Nanobody edits against a Holophagaceae mRNA interferase

The target was an mRNA interferase from Holophagaceae, possibly one domain of the full protein. Its site spanned strands, short helices and loops, mixing hydrophobic and charged side chains. All structures and outcomes here were computed, and none was measured in an assay.

Target sequence: MTSDFQKCSRGEIWLLDWNPRRGSEQGGFRPGLIIQSDLGNHAEGARTTVVVPLTTQGRAYAFYVPIPKGKENGLPADSWANATQIFTVDKSRLTKRLGKATPVQMKALAEALSAVLDF

Starting nanobody, numbered sequentially along its chain: QVQLVESGGGLVQPGGRLRLSCAASGFTSDWDLMQWYRQSPGTERELVAAIRSQNGSIDYGDSVKGRFTISRDNAKTTVYLEMNSLKPEDTATYYCSAVHDYKRYWGRGTQVTVSS

Computed backbone of the complex, before any changes:
């Protein structure tokens, strides 16, 4: 049972390897928030998921959703989910689960994503 | 000071097996992710296998799946790569890499040569 792809669920915040450059000690490690539905995340053989990056350099931009540092989300600093940046990532880039966004935050993000994608 | 030391590389015939070891020291807490990468001259490093400390989950590169096995010892100080059914295409320098606390560390590598 050690050959399955990494399990993950919508709403989870994971530390991601965004820039796997060889030899770099700084690497591109930043949290990402999983937005893919669990129908997709838990499908047999699913090797990818869909994430939105979290940044500490958020501003009063229309599609930045605040995710303040909290006990349940494991973030090292107050962050923002950038709804304009939607990435499909290989699950091998998921290094460590930090925690979860709250339902209120996920609802706000869903509204931002809907606006970005004109749904 | 975090140190990663690979060992167990060498020359082996096609179809053979080898066991690589990565001895990890200097971590103040458990590492987040341990990986094996390999690189042949003129190519980029290729992910071979990964194991996460948090839940024990494992990933393999497509080219080695079913032939290689990553594991960690009970003391959690050493990570292994068991390589079976070795092919000339597996010839490379194998590197241990650890991710901990938003940083990546590399070992110096160990050479594996599969002679045809």

The binder began with CDR1 against the target's Thr95 and Lys96, CDR2 reaching Gln6 and the stretch from Lys91 to Arg97, and CDR3 over Leu15, Asp17 and Phe29. Edits below are always in the binder, and each round is compared with the current lead, initially the starting design.

Round 1 paired Arg52Phe with Tyr102Met, and the predicted outcome was a large loss of affinity. In CDR2, Arg52 had hydrogen-bonded to the target's Gln6 and the backbone of Lys91 and Leu94, which phenylalanine cannot do. In CDR3, Tyr102 had covered the target's Leu15, Phe29 and Pro76. The variant could not be placed reliably.

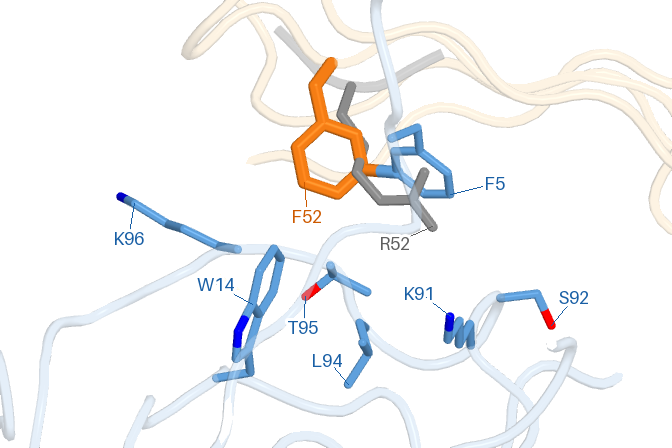
Arg52Phe near the target's Phe5, Lys91 and Leu94, with the old side chain gray, the new one orange and target residues blue. In every panel, a dashed line is a polar contact in that particular model; the text follows the consensus of the predictions, so the two can differ.

Round 2 tested Ser57Arg with Arg104Glu, and the computed verdict was strongly detrimental. Ser57 had hydrogen-bonded to the target's Gln6, and Arg104 had formed a salt bridge with its Asp17. No dependable binding arrangement emerged, plausibly because glutamate turned that attraction into repulsion.

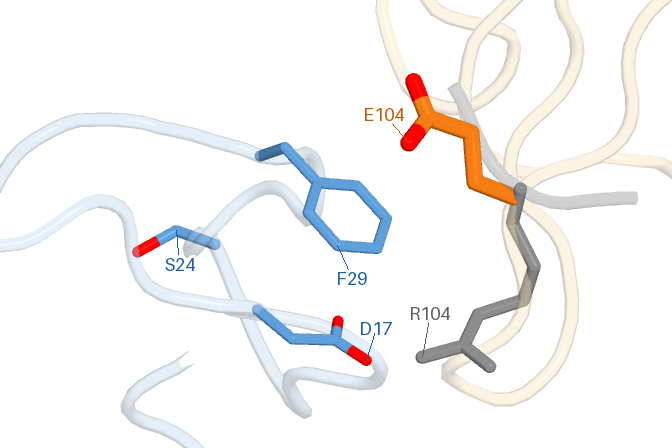
Arg104Glu beside the target's Asp17 and Phe29.

In round 3, Leu33Phe and Ile58Thr were predicted to increase the binder's affinity. Position 33 in CDR1 still rested against the target's Thr95, and position 58 in CDR2 still grazed its Ser3 and Asp4, so the contacts did not explain the gain. Both edits were carried forward.

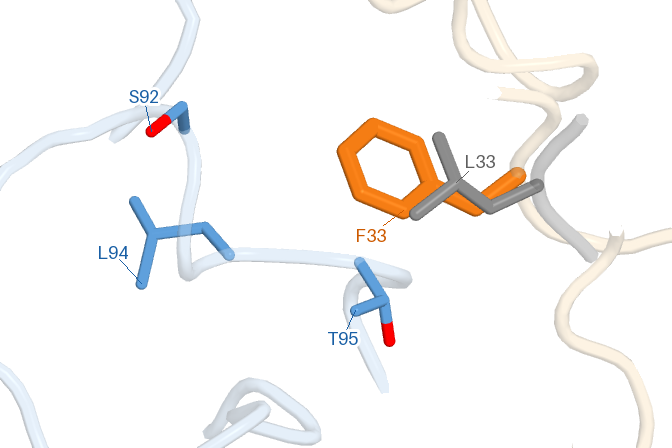
Leu33Phe near the target's Leu94 and Thr95.

For Phe33Leu with Ser57Gly, in round 4, the prediction was a large gain of affinity. Ser57 no longer had a lasting contact, and glycine sat lightly against the target's Asp4 and Phe5. The binder's Leu33, Ala50 and Arg52 all gained contact with Phe5, and Arg52 also bonded to its backbone. Removing the serine side chain may have made room for this ring. The new lead differed from the start only by Ser57Gly and Ile58Thr.

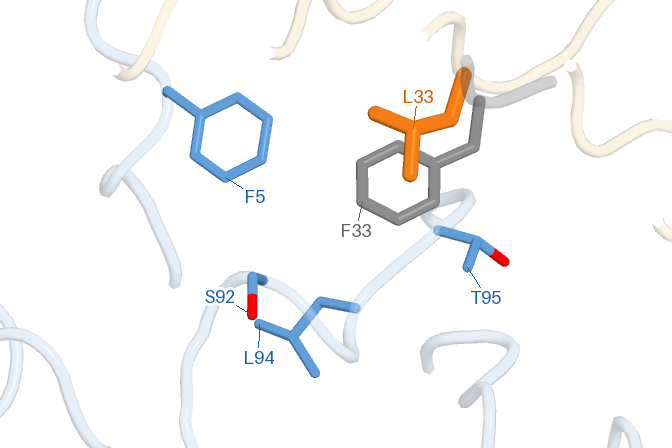
Phe33Leu near the target's Phe5 and Thr95.

The Asn55Lys and Val99Ile variant of round 5 was computed to be much weaker. Lysine only brushed the target's Asp4, as asparagine had, and isoleucine kept valine's contacts with Phe29 and Thr95. The binder's Gln54 stopped leaning on the target's Lys96 and Arg97. Extra bulk at 99 may have disturbed the fit.

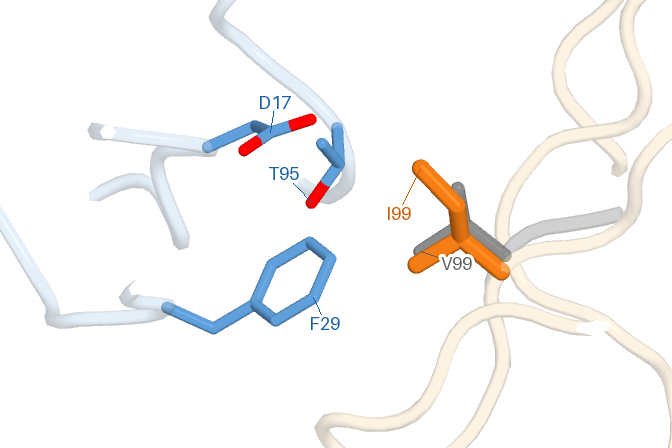
Val99Ile near the target's Phe29 and Thr95.

In round 6, Gly57Leu and Tyr102Met sharply lowered predicted affinity. Leucine pressed against the target's Asp4 and Phe5, and methionine kept tyrosine's contacts with Leu15 and Phe29. However, the binder's Arg52 lost its hold on the target's Lys91 backbone and Leu94 side chain. Filling the space at 57 may have displaced CDR2.

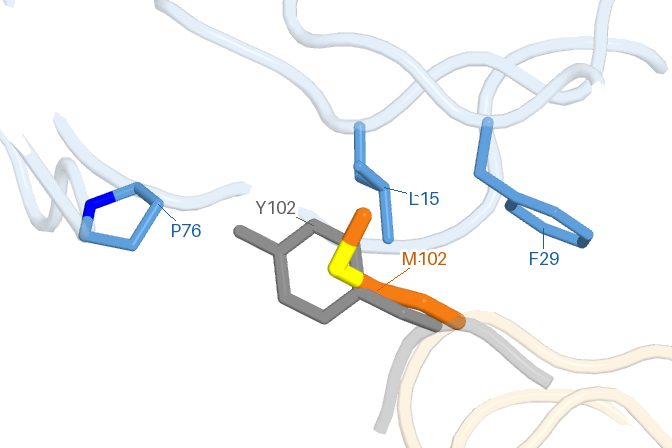
Tyr102Met near the target's Leu15, Phe29 and Pro76.

Round 7 combined Val99Trp with Arg104Phe, for a large predicted loss of affinity. No convincing complex was found. Tryptophan was probably too large for valine's place against the target's Phe29 and Thr95, and phenylalanine could not replace the salt bridge to Asp17.

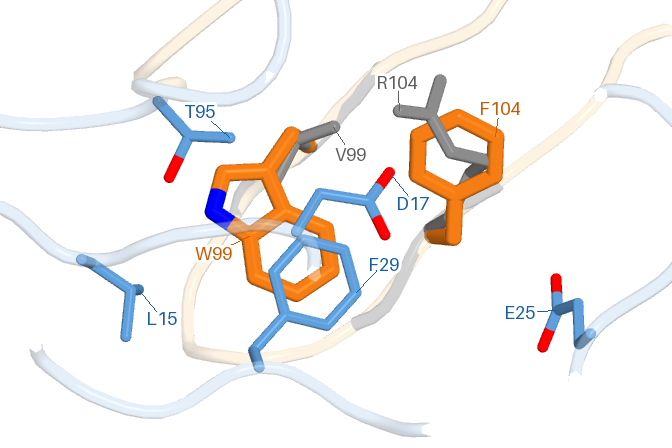
Val99Trp and Arg104Phe, overlaid on the earlier design's pose, near the target's Asp17, Phe29 and Thr95.

Round 8 tested Thr58Ile with Lys103Thr, and the computed verdict was heavily unfavorable. Where Thr58 had skimmed the target's Phe5, isoleucine brushed the stretch from Thr2 to Gln6, while position 103 lost its faint touch on Phe29. The binder shifted, and its Leu33 and Ala50 left Phe5, suggesting that the fit around that ring mattered.

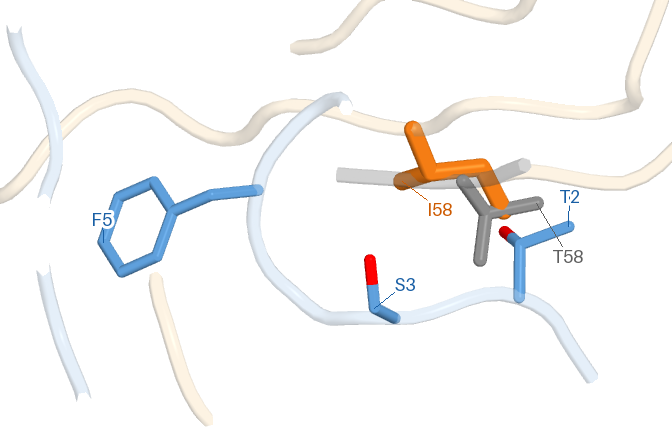
Thr58Ile near the target's Thr2, Ser3 and Phe5.

In round 9, Asp32Trp and Asp59Tyr were predicted to weaken binding greatly. Trp32 reached the target's Leu15 but gave up aspartate's salt bridge with Lys96. Tyr59 lay against the target's Phe5 and Ser92 but surrendered a hydrogen bond to Gln6 and a salt bridge with Arg47. Aromatic contact apparently could not compensate for the lost charge pairs.

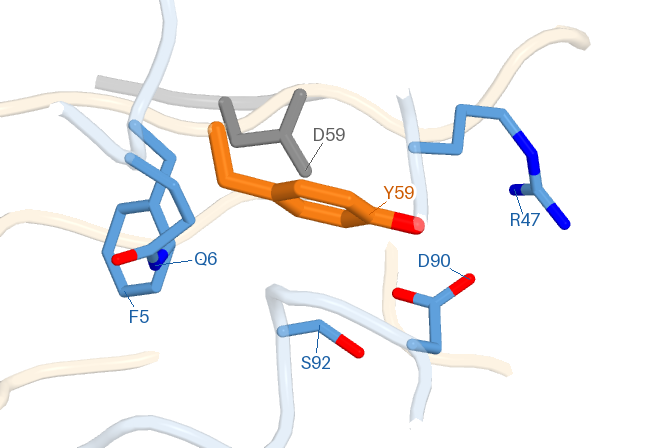
Asp59Tyr near the target's Phe5, Gln6 and Arg47.

For Ala50Leu with Gly56Ser, in round 10, the prediction was a steep drop in affinity. Ala50 had touched the target's Phe5, whereas leucine met Ser92. Position 56 stayed clear of the target. The binder moved, separating its Leu33 from Phe5 and bringing its Asp59 near the target's like-charged Asp90. Leucine probably crowded the space Phe5 had occupied.

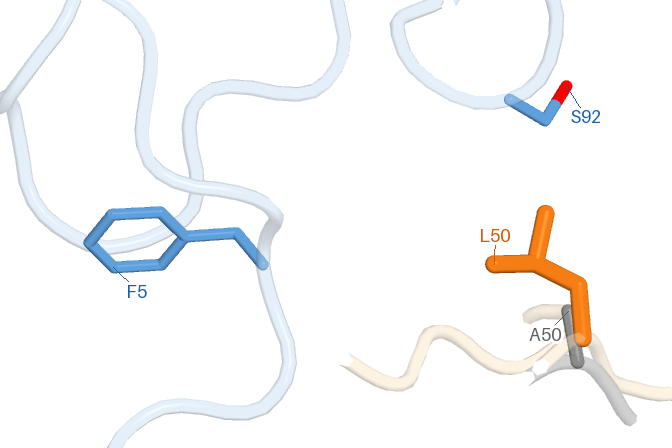
Ala50Leu near the target's Phe5 and Ser92.

The Gly56Tyr and Asp59Tyr variant of round 11 was computed to be far weaker. Tyr56 found no lasting partner. Tyr59 hydrogen-bonded to the target's Arg47, but the salt bridge and the bond to Gln6 were gone. A neutral hydroxyl seemed a poor substitute for the carboxylate, though losing glycine's flexibility could also have contributed.

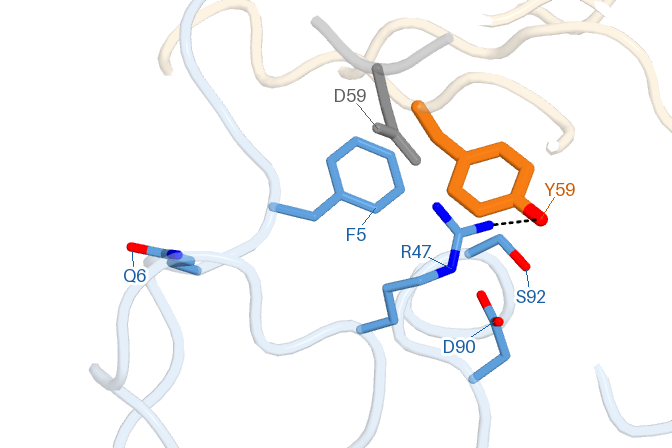
Asp59Tyr beside the target's Gln6, Arg47 and Ser92.

In round 12, Ser53Gly and Gly57Arg greatly reduced predicted affinity. Position 53 remained out of contact, while Arg57 gained a salt bridge with the target's Asp4. The binder's Gln54, however, lost the target's Lys96 and the Arg97 backbone, and Arg52 lost its packing with Leu94. As with leucine, bulk at 57 seemed to cost contacts elsewhere.

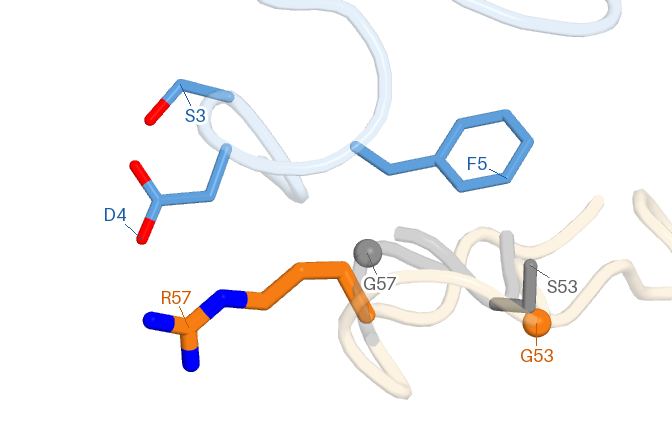
Gly57Arg and Ser53Gly near the target's Asp4 and Phe5.

Round 13 paired Val99Ala with Tyr102Trp, and the predicted outcome was a gain of affinity. Alanine kept valine's contacts with the target's Phe29 and Thr95. Tryptophan's broader ring extended beyond Leu15 and Phe29 to Pro31 and Pro76. Either less crowding or wider hydrophobic coverage could have helped, and both edits joined the current lead.

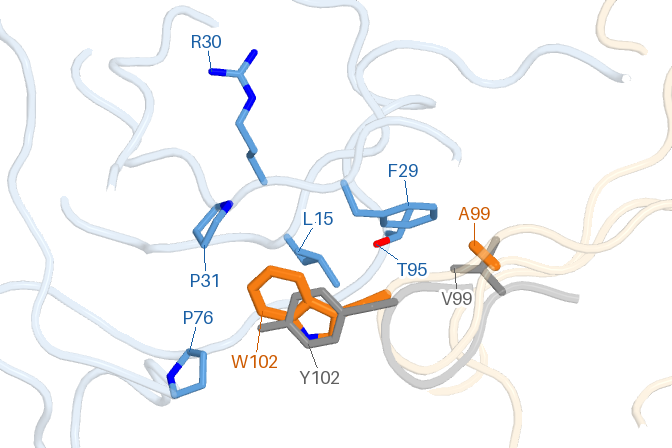
Tyr102Trp and Val99Ala near the target's Leu15, Phe29, Pro31, Pro76 and Thr95.

Round 14 tested Trp102Tyr with Lys103Thr, and the computed verdict was roughly neutral. Tyrosine gave up the target's Pro31 and Pro76, position 103 still grazed Phe29, and the binder's Asp101 gained a salt bridge with the target's Lys96. Tryptophan's extra reach therefore looked dispensable, unless the other changes offset its loss. The current lead stayed.

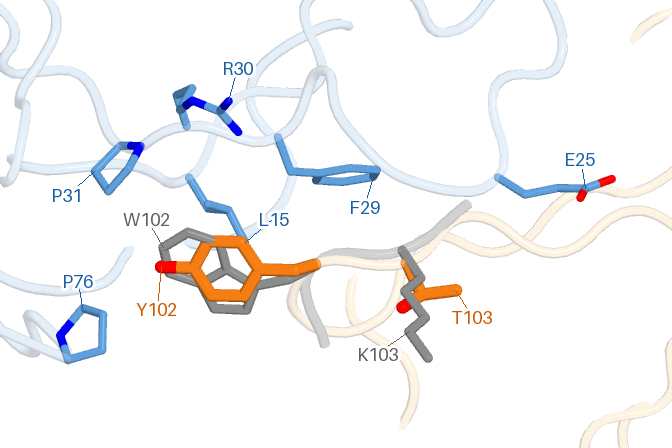
Trp102Tyr and Lys103Thr near the target's Leu15, Phe29, Pro31 and Pro76.

In round 15, Leu33Val and Gln54Asn were predicted to decrease affinity. Valine kept the target's Thr95 but lost Phe5, and asparagine lost both Lys96 and the hydrogen bond to the Arg97 backbone. Each edit preserved the chemistry while shortening the side chain, so reach was the likely problem.

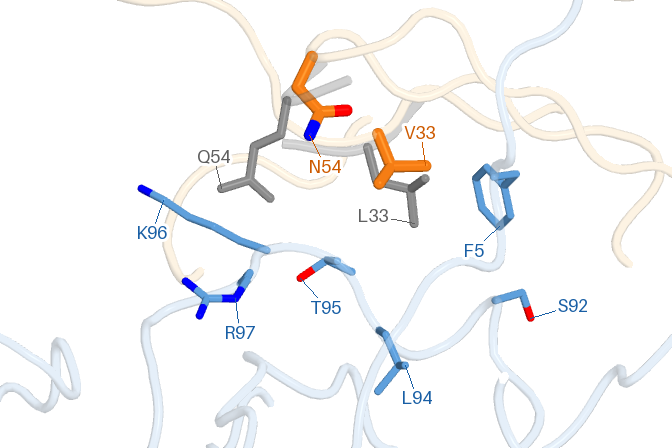
Leu33Val and Gln54Asn near the target's Phe5, Thr95, Lys96 and Arg97.

For Asp59Pro with Arg104His, in round 16, the prediction was a major loss of affinity. The edits removed the charged partners of the target's Arg47 and Asp17, since histidine is short and mostly neutral. Proline may also have strained the binder's backbone. The variant's placement remained uncertain.

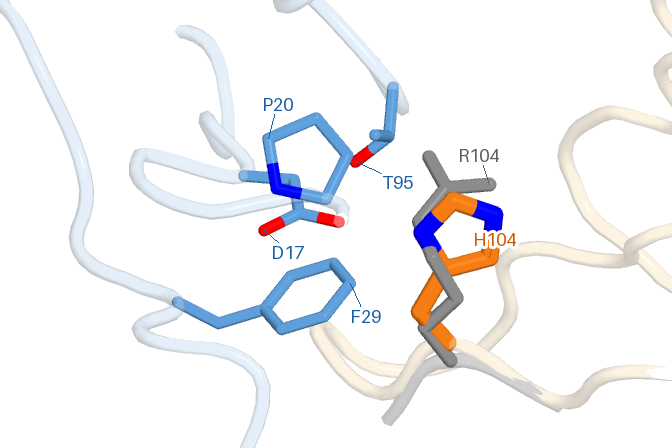
Arg104His, overlaid on the earlier design's pose, near the target's Asp17, Pro20 and Phe29.

The Gln35Leu and Ala99Ile variant of round 17 was computed to be much weaker. Position 35 in CDR1 lost a faint contact with the target's Ser92, while isoleucine met Phe29 and Thr95 as alanine had. The contacts explained little, although the result again fitted a preference for less bulk at 99.

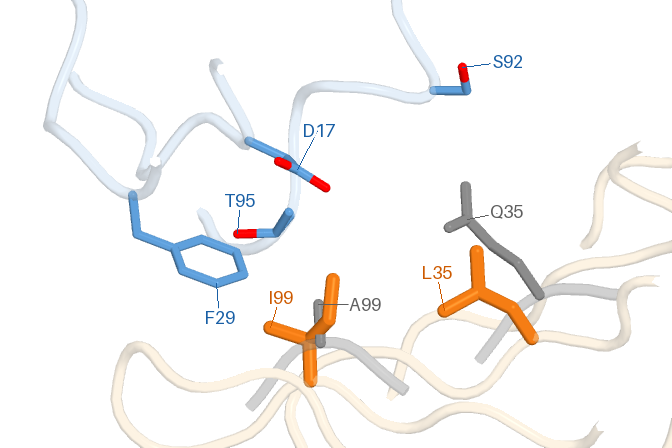
Ala99Ile and Gln35Leu near the target's Phe29, Ser92 and Thr95.

In round 18, Arg52Gln and Asp59Asn cut predicted affinity sharply. Glutamine bonded to the target's backbone at Leu94 and Thr95, but lost arginine's bonds to Phe5 and Lys91 and its packing with Phe5, Trp14 and Leu94. Asparagine lost the links to Gln6 and Arg47, although the binder's Asp62 paired with Arg47 instead. Polarity without the original charge and reach appeared insufficient.

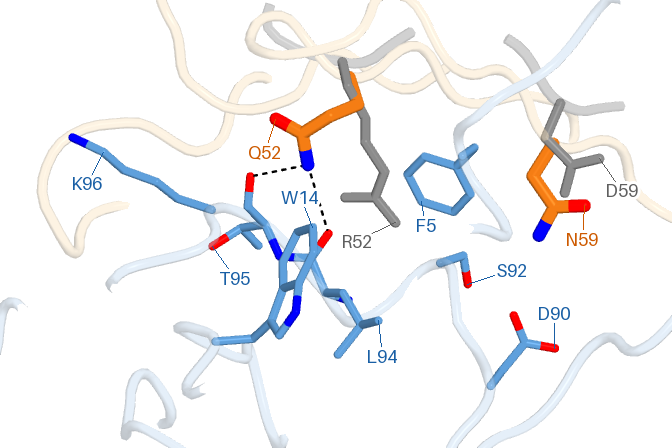
Arg52Gln and Asp59Asn near the target's Phe5, Trp14, Leu94 and Thr95.

The best design overall came from round 13 and carried Ser57Gly, Ile58Thr, Val99Ala and Tyr102Trp. It was predicted to bind far better than the start, with a confidently modelled interface.

Final sequence: QVQLVESGGGLVQPGGRLRLSCAASGFTSDWDLMQWYRQSPGTERELVAAIRSQNGGTDYGDSVKGRFTISRDNAKTTVYLEMNSLKPEDTATYYCSAAHDWKRYWGRGTQVTVSS

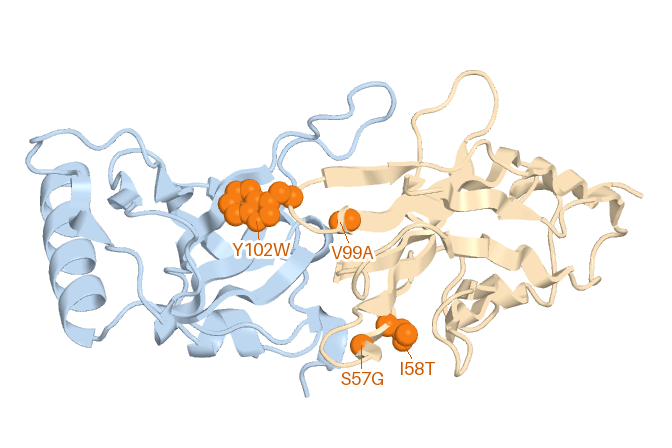
The whole final complex, with the target pale blue, the binder pale orange and side chains that differ from the start as orange spheres.

Because edits came in pairs, preferences at single positions remained inferences. The predictions favored a close fit around the target's Phe5, with leucine at binder position 33, alanine at 50, glycine at 57 and threonine at 58. They favored the binder's Arg52 and Gln54, long enough to hydrogen-bond to the target's backbone between Lys91 and Arg97. They also favored two charge pairs, the binder's Asp59 with the target's Arg47 and the binder's Arg104 with the target's Asp17.

Over the target's Leu15 and Phe29, the predictions favored tryptophan or tyrosine at binder position 102, with a small residue at 99 against Phe29 and Thr95. They argued against adding bulk at 50, 57 or 99, shortening 33 and 54, or removing the charges at 52, 59 and 104, even when the replacement made new contacts of its own.